Q: How can a nanobody grip a surface where small hydrophobic side chains, valines and prolines, lie among threonines and exposed backbone? That is the problem at this site on a gamma carbonic anhydrase family protein from Zetaproteobacteria.

The target is: MALIDTKPTLHASAWLADSADVLGSVVVGADSSLWYQSVARGDIEPIVIGNRTNIQDHSTLHTSKGAPCTVGNDVTVGHRVILHGCTIGDGCLVGMGSIVMDHAVLEAGCFLAAGSLVPEGKTLRGGFLYAGSPAKERRELTPEEKAFLIKSADNYVNLAKSHQAALSND

The starting nanobody is: EVQLVESGGGLVQAGGSLRLSCAASGSTFSISAGGWYRQAPGKQRVVVASIFSEDSTVYSNSVKGRFTISRDNAKNTVYLQMNSLKPEDTAVYYCWLKLSNGRAYWGQGTQVTVSS

In silico complex, binder last:
Amino acid sequence: MALIDTKPTLHASAWLADSADVLGSVVVGADSSLWYQSVARGDIEPIVIGNRTNIQDHSTLHTSKGAPCTVGNDVTVGHRVILHGCTIGDGCLVGMGSIVMDHAVLEAGCFLAAGSLVPEGKTLRGGFLYAGSPAKERRELTPEEKAFLIKSADNYVNLAKSHQAALSND
Amino acid sequence: EVQLVESGGGLVQAGGSLRLSCAASGSTFSISAGGWYRQAPGKQRVVVASIFSEDSTVYSNSVKGRFTISRDNAKNTVYLQMNSLKPEDTAVYYCWLKLSNGRAYWGQGTQVTVSS
Repeated sequence: MALIDTKPTLHASAWLADSADVLGSVVVGADSSLWYQSVARGDIEPIVIGNRTNIQDHSTLHTSKGAPCTVGNDVTVGHRVILHGCTIGDGCLVGMGSIVMDHAVLEAGCFLAAGSLVPEGKTLRGGFLYAGSPAKERRELTPEEKAFLIKSADNYVNLAKSHQAALSND
Repeated sequence: EVQLVESGGGLVQAGGSLRLSCAASGSTFSISAGGWYRQAPGKQRVVVASIFSEDSTVYSNSVKGRFTISRDNAKNTVYLQMNSLKPEDTAVYYCWLKLSNGRAYWGQGTQVTVSS
């Protein structure tokens, strides 16, 4: 059943840049943001984006039949990322230029380095740094890196509010 | 084999209440996200409510303040409490659940009919 005529459901505090394209069955939680020229196309299966999560510039979220895309709370999705039919657990950082494929799961607290590819159906356990194409577990995260994952999402909540205010005449 | 069991639909007069249930059976994985959709005759399936991490929720504007989505992780079940029902709420209601292994499932639908 096609979901193209479904209207997105956005929490009142979510911010979408004017150039972001959000259509179909897309749910966006509180204080989350979709940045310039990002795309969330929920026309096949649902897309759920949790709270305080940022989808940065030029990133694309899409789905396959049987593979909805869900992104948890406090997630940073870097520039030009493709999330396709996957699950991103809370507090992950998905480095810019990465591709995460259908049925892949990043458990809470993954750090995926820039330009990585997570193959279809692969599960990445939380608390580790992953890199490469295909992504491989590289090492346990340092305390500084774990703190950065949380701080990154929080920084983007504030940054989105600043952009929203700066671009408004009110 | 994972199956979603939907229940709680039926006929109710306007202003009444119903509680829908959606339980996952056949899996040891927990619910990571879930939601309810509805499809009225001749219309597309649309989102009603979603529940995700830490029991965060989002509702469509048409049901805010009247419907409440919740879950019981011990039973692998998601609920939709529907209060102050209106004739325009008449539809087939579908649940979907995403489990912690990344797999997602749709229910077969339960009819809700609200008479005026």

A: It needs to cover the nonpolar groups without leaving the polar ones short of hydrogen bonds. Every structure and binding outcome here comes from computation, not experiment. Residues are numbered sequentially along each chain, not by an antibody scheme. Each mutant is built on the template, the best design so far, and compared with it.

Q: What happens with Ser53 to Arg in CDR2, plus Arg103 to Leu in CDR3?

A: Ser53 grazes target Asn73 and Asp90, and Arg103 grazes target His103. The mutant is a large predicted loss. It has no reliable placement on the target, and neither substitution can be blamed alone.

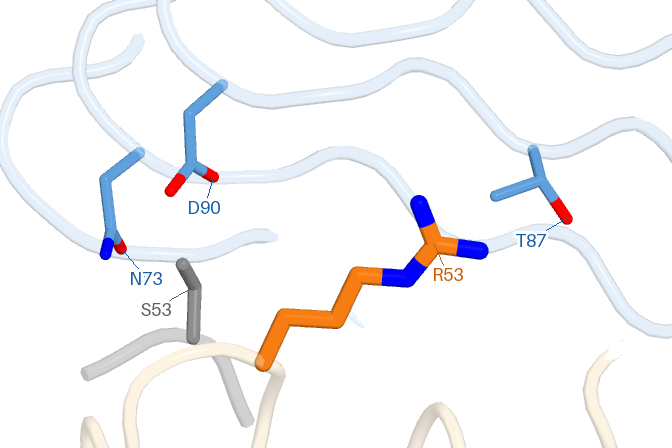
Ser53 to Arg, with the old side chain gray, the new one orange, and target Asn73, Thr87 and Asp90 blue. Dashes in these pictures mark polar contacts in a single prediction; the text goes by what most predictions agree on, which may be fewer bonds.

Q: And Ser50 to Ala with Val58 to Ile, both in CDR2?

A: Ser50 just reaches target Val27, while Val58 rests on target Thr9 and Val27. This pair comes out ahead in the prediction and becomes the template. Ala50 still only brushes Val27; Ile58 keeps its partners and adds target Leu10 and His11. Longer reach could contribute, as could removing a hydroxyl beside a valine.

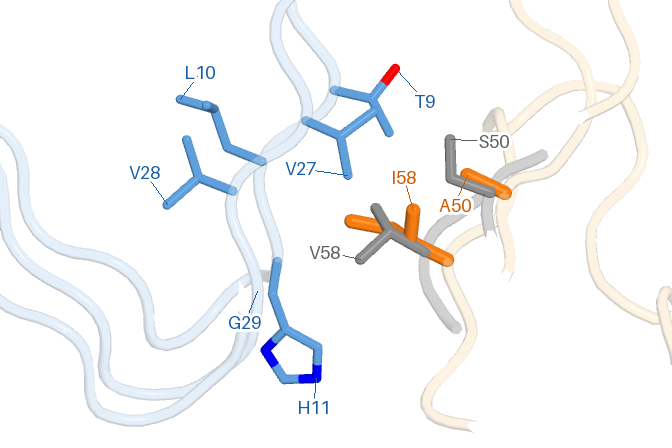
Ser50 to Ala and Val58 to Ile, with target Thr9, Leu10, His11 and Val27.

Q: What about Ile58 to Tyr, with Ala104 to Trp in CDR3?

A: Ile58 covers the patch just described, and Ala104 has no consistent partner in this template. The combination is expected to hurt badly. No dependable binding mode emerges, perhaps because one or both rings lack room.

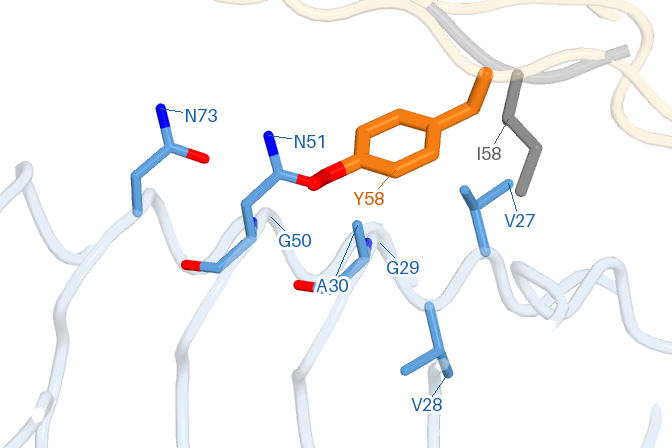
Ile58 to Tyr, with target Val27, Gly29 and Asn51.

Q: How do Asn101 to Leu and Arg103 to Trp fare?

A: Neither CDR3 residue holds a lasting contact in the template. The mutant falls far behind in the prediction, its position on the target uncertain. The contacts do not explain why.

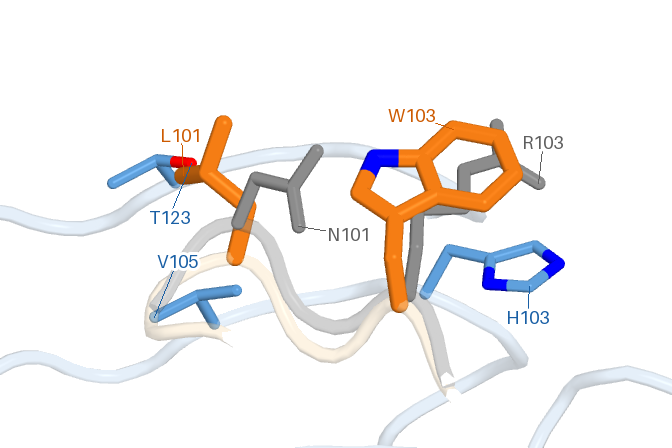
Asn101 to Leu and Arg103 to Trp, overlaid on the template's pose with target His103, Val105 and Thr123.

Q: And Ser53 to Tyr alone?

A: The serine now lightly touches target Asn73. Tyrosine brings a large predicted loss and no trustworthy complex. Both mutants that enlarge this residue fare poorly, which suggests limited space.

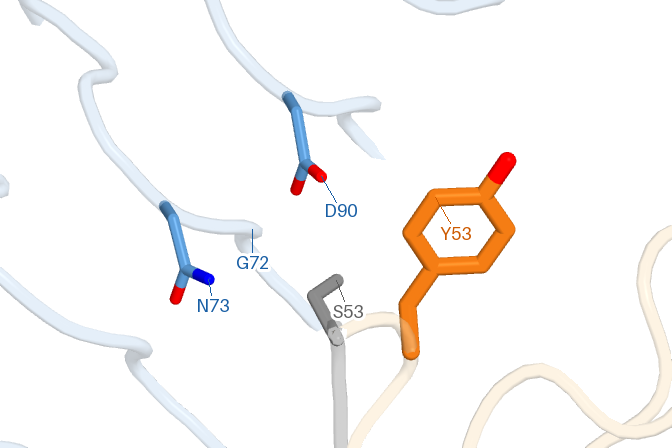
Ser53 to Tyr, overlaid on the template's pose with target Gly72, Asn73 and Asp90.

Q: What does Lys98 to Gln do in CDR3?

A: In this template, Lys98 only skims target Thr70 and Thr87. The substitution is a predicted gain and is carried forward. Gln98 hydrogen-bonds to both threonines and lies against target Pro68. Its neutral amide can donate and accept hydrogen bonds, which probably suits those hydroxyls better than a charged amine does.

Elsewhere, binder Gln44 gains a hydrogen bond to target Asp5, binder Ala104 pairs backbones with target Gly66, and binder Trp106 meets target Leu3. A salt bridge between binder Glu54 and target Arg52 is lost.

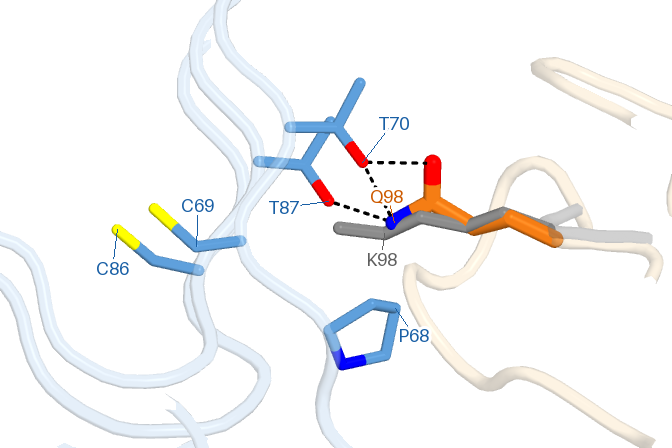
Lys98 to Gln, with target Pro68, Thr70 and Thr87.

Q: What about Ser56 to Asp in CDR2, with Ala104 to Gly?

A: Ser56 hydrogen-bonds to target Asn51; Ala104 has its new backbone bond and sits against target Pro68. The prediction puts this mutant far behind. The nanobody shifts, leaving Asp56 only faintly touching target His11, Ala30 and Asn51, and Gly104 grazing target Thr87. Losing either the hydroxyl or the methyl might be responsible.

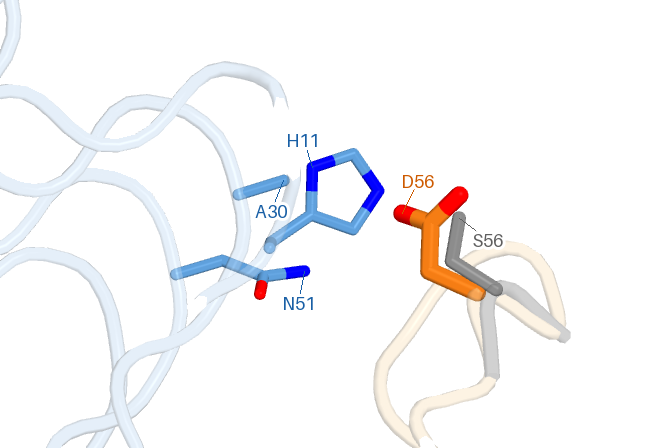
Ser56 to Asp, with the template overlaid on the mutant's pose beside target His11, Ala30 and Asn51.

Q: And Phe52 to Pro in CDR2, with Ser100 to Asn in CDR3?

A: Phe52 lies across target Val48, Gly50 and Asn51, and Ser100 brushes target Val105. The predicted loss is large. In a shifted complex, Pro52 retains only target Gly50, and Asn100 finds no stable partner. Losing the ring's broad face is a plausible cause, though it is not isolated.

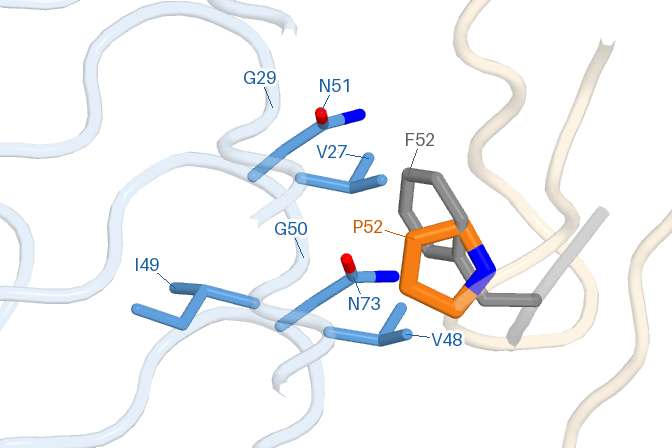
Phe52 to Pro, with target Val48, Gly50 and Asn51.

Q: How about Trp96 to Ile with Gln98 to Glu, both in CDR3?

A: Trp96 spans target Pro46, Val48 and Pro68, while Gln98 bonds to the two threonines. Together these substitutions are expected to hurt severely, and no convincing placement remains. Isoleucine offers less nonpolar surface, and glutamate trades a hydrogen-bond donor for a charge, so either could be costly.

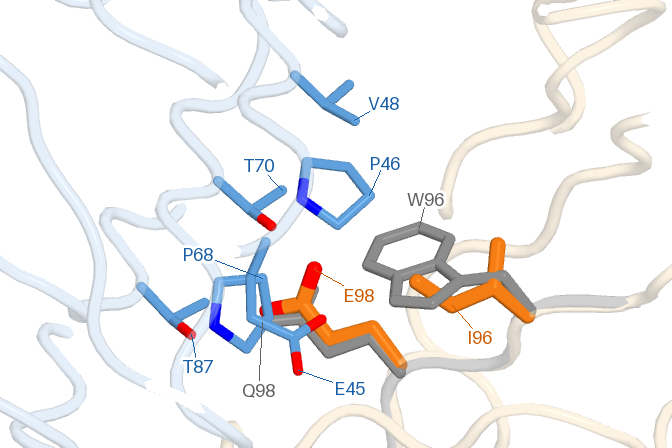
Trp96 to Ile and Gln98 to Glu, overlaid on the template's pose with target Pro46, Val48, Pro68, Thr70 and Thr87.

Q: What does Ala104 to Phe do by itself?

A: The alanine sits against target Pro68, its backbone bonded to target Gly66. Phenylalanine comes out far behind in the prediction, without a well-defined complex. Backbones this close probably leave no space for a ring.

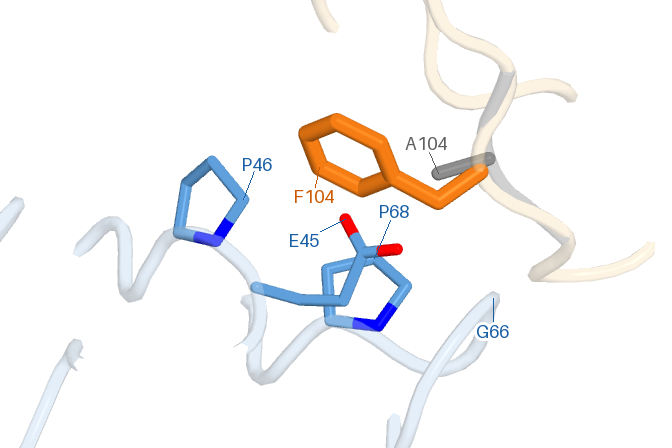
Ala104 to Phe, overlaid on the template's pose with target Glu45, Pro46, Gly66 and Pro68.

Q: And Ala50 to Ile, with Gly102 to Leu in CDR3?

A: Both make only glancing contacts, Ala50 with target Val27 and Gly102 with a target patch including His103 and Val105. The result is a predicted loss. Ile50 presses against target Val27 and Val48, while Leu102 covers His103 and Val105 and bonds to the histidine through its backbone. However, the binder's framework loses hydrogen bonds to target Asp5 and Thr6, so the added packing may compromise the fit elsewhere.

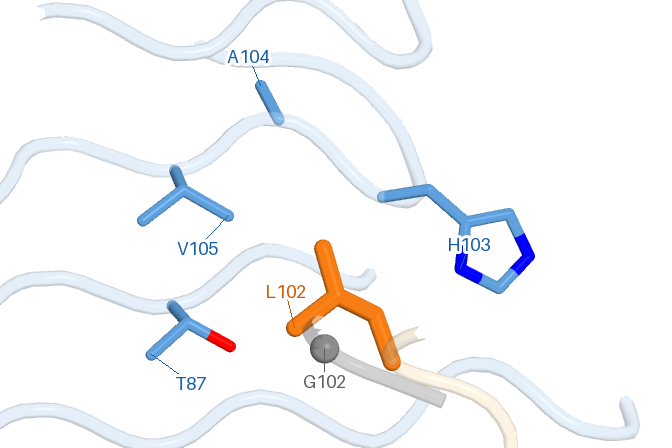
Gly102 to Leu, with target Thr87, His103 and Val105.

Q: What about Ala104 to Val?

A: Again the alanine starts against target Gly66 and Pro68. Valine is expected to hurt. The nanobody moves, and Val104 lands on target Thr70 and Thr87 instead. Even a small branched side chain seems too much for the original position.

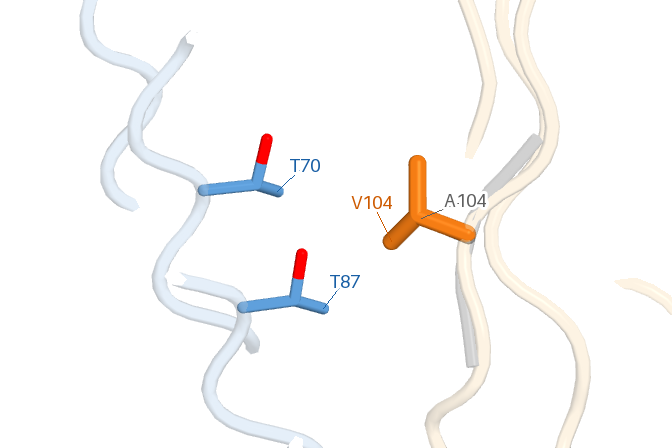
Ala104 to Val, with the template overlaid on the mutant's pose beside target Thr70 and Thr87.

Q: How do Phe52 to His and Gly102 to Thr fare?

A: Phe52 covers target Val48, Gly50 and Asn51, and Gly102 skims the patch around target His103. The mutant comes out ahead in the prediction and is the new template. His52 keeps a flat ring on Val48 and Gly50, while Thr102 both touches and hydrogen-bonds to His103. That bond may help, but the substitutions arrive together, and framework contacts also rearrange.

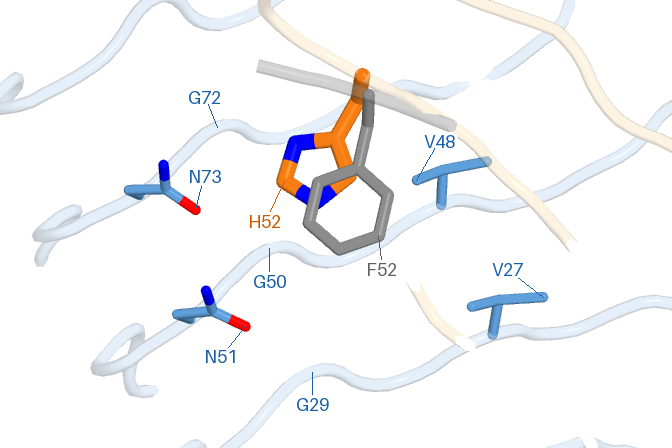
Phe52 to His, with target Val48, Gly50 and Asn51.

Q: And Thr102 to Ile?

A: Thr102 holds that hydrogen bond to target His103. Replacing it gives a large predicted loss. Ile102 contacts target His103 and Val105 but makes no such bond, suggesting that the hydroxyl is worth more here than extra nonpolar surface.

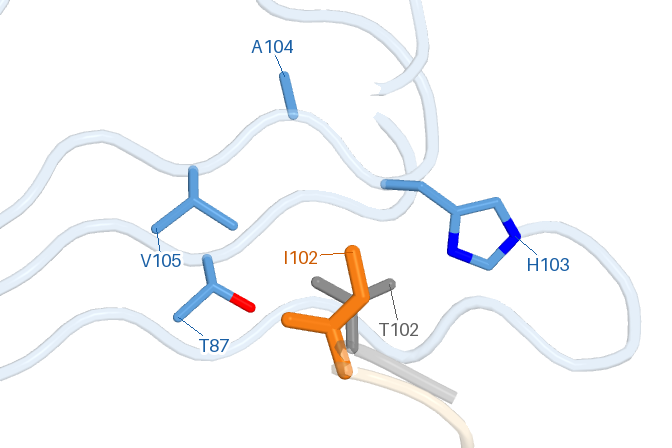
Thr102 to Ile, with target Thr87, His103 and Val105.

Q: What about changing Ala50 back to Ser?

A: Ala50 now rests against target Val27. The reversal is expected to hurt greatly, leaving no reliable binding mode. A hydroxyl may be unwelcome against valine, although the starting design accommodates this serine, so the contacts do not fully explain the size of the effect.

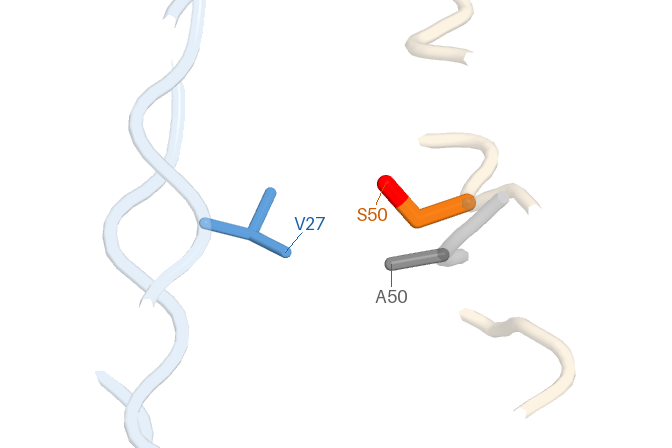
Ala50 to Ser, with target Val27.

Q: Where does that leave the design?

A: The best design carries Ser50 to Ala, Phe52 to His, Val58 to Ile, Lys98 to Gln and Gly102 to Thr. It comes out far ahead of the start in the prediction, with a confidently modelled interface.

Its sequence is: EVQLVESGGGLVQAGGSLRLSCAASGSTFSISAGGWYRQAPGKQRVVVAAIHSEDSTIYSNSVKGRFTISRDNAKNTVYLQMNSLKPEDTAVYYCWLQLSNTRAYWGQGTQVTVSS

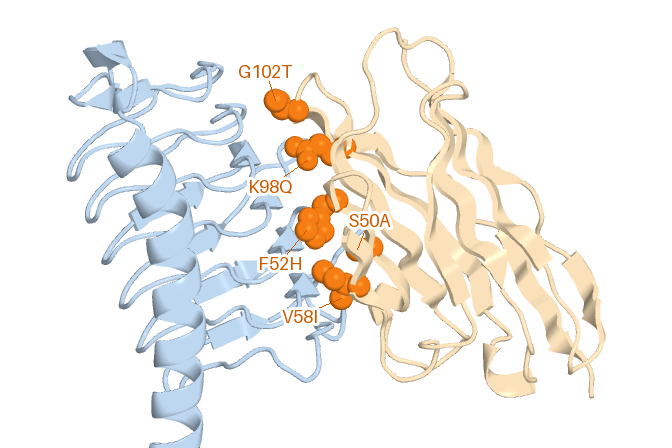
The final complex, with the target pale blue, the binder pale orange and the substituted side chains as orange spheres.

Q: So what does this target want from a binder?

A: The predictions favor close-fitting cover for its valines and prolines. Binder Trp96 spans target Pro46, Val48 and Pro68, a flat ring at binder position 52 covers target Val48 and Gly50, and the aliphatic Ala50 and Ile58 meet target Val27. Framework residues Tyr37, Gln44, Arg45 and Trp106 add packing and hydrogen bonds, largely along the target's N-terminal stretch.

Polar spots favor neutral hydrogen-bonding partners: binder Gln98 for target Thr70 and Thr87, and binder Thr102 for target His103. Binder position 104 does best as alanine, whose small size appears to let its backbone reach target Gly66.

On the binder, the predictions discourage bulk at 53 and 104, serine at 50, and a purely hydrophobic side chain at 102. Removing the rings at 52 or 96 also looks risky, though that evidence comes only from paired substitutions.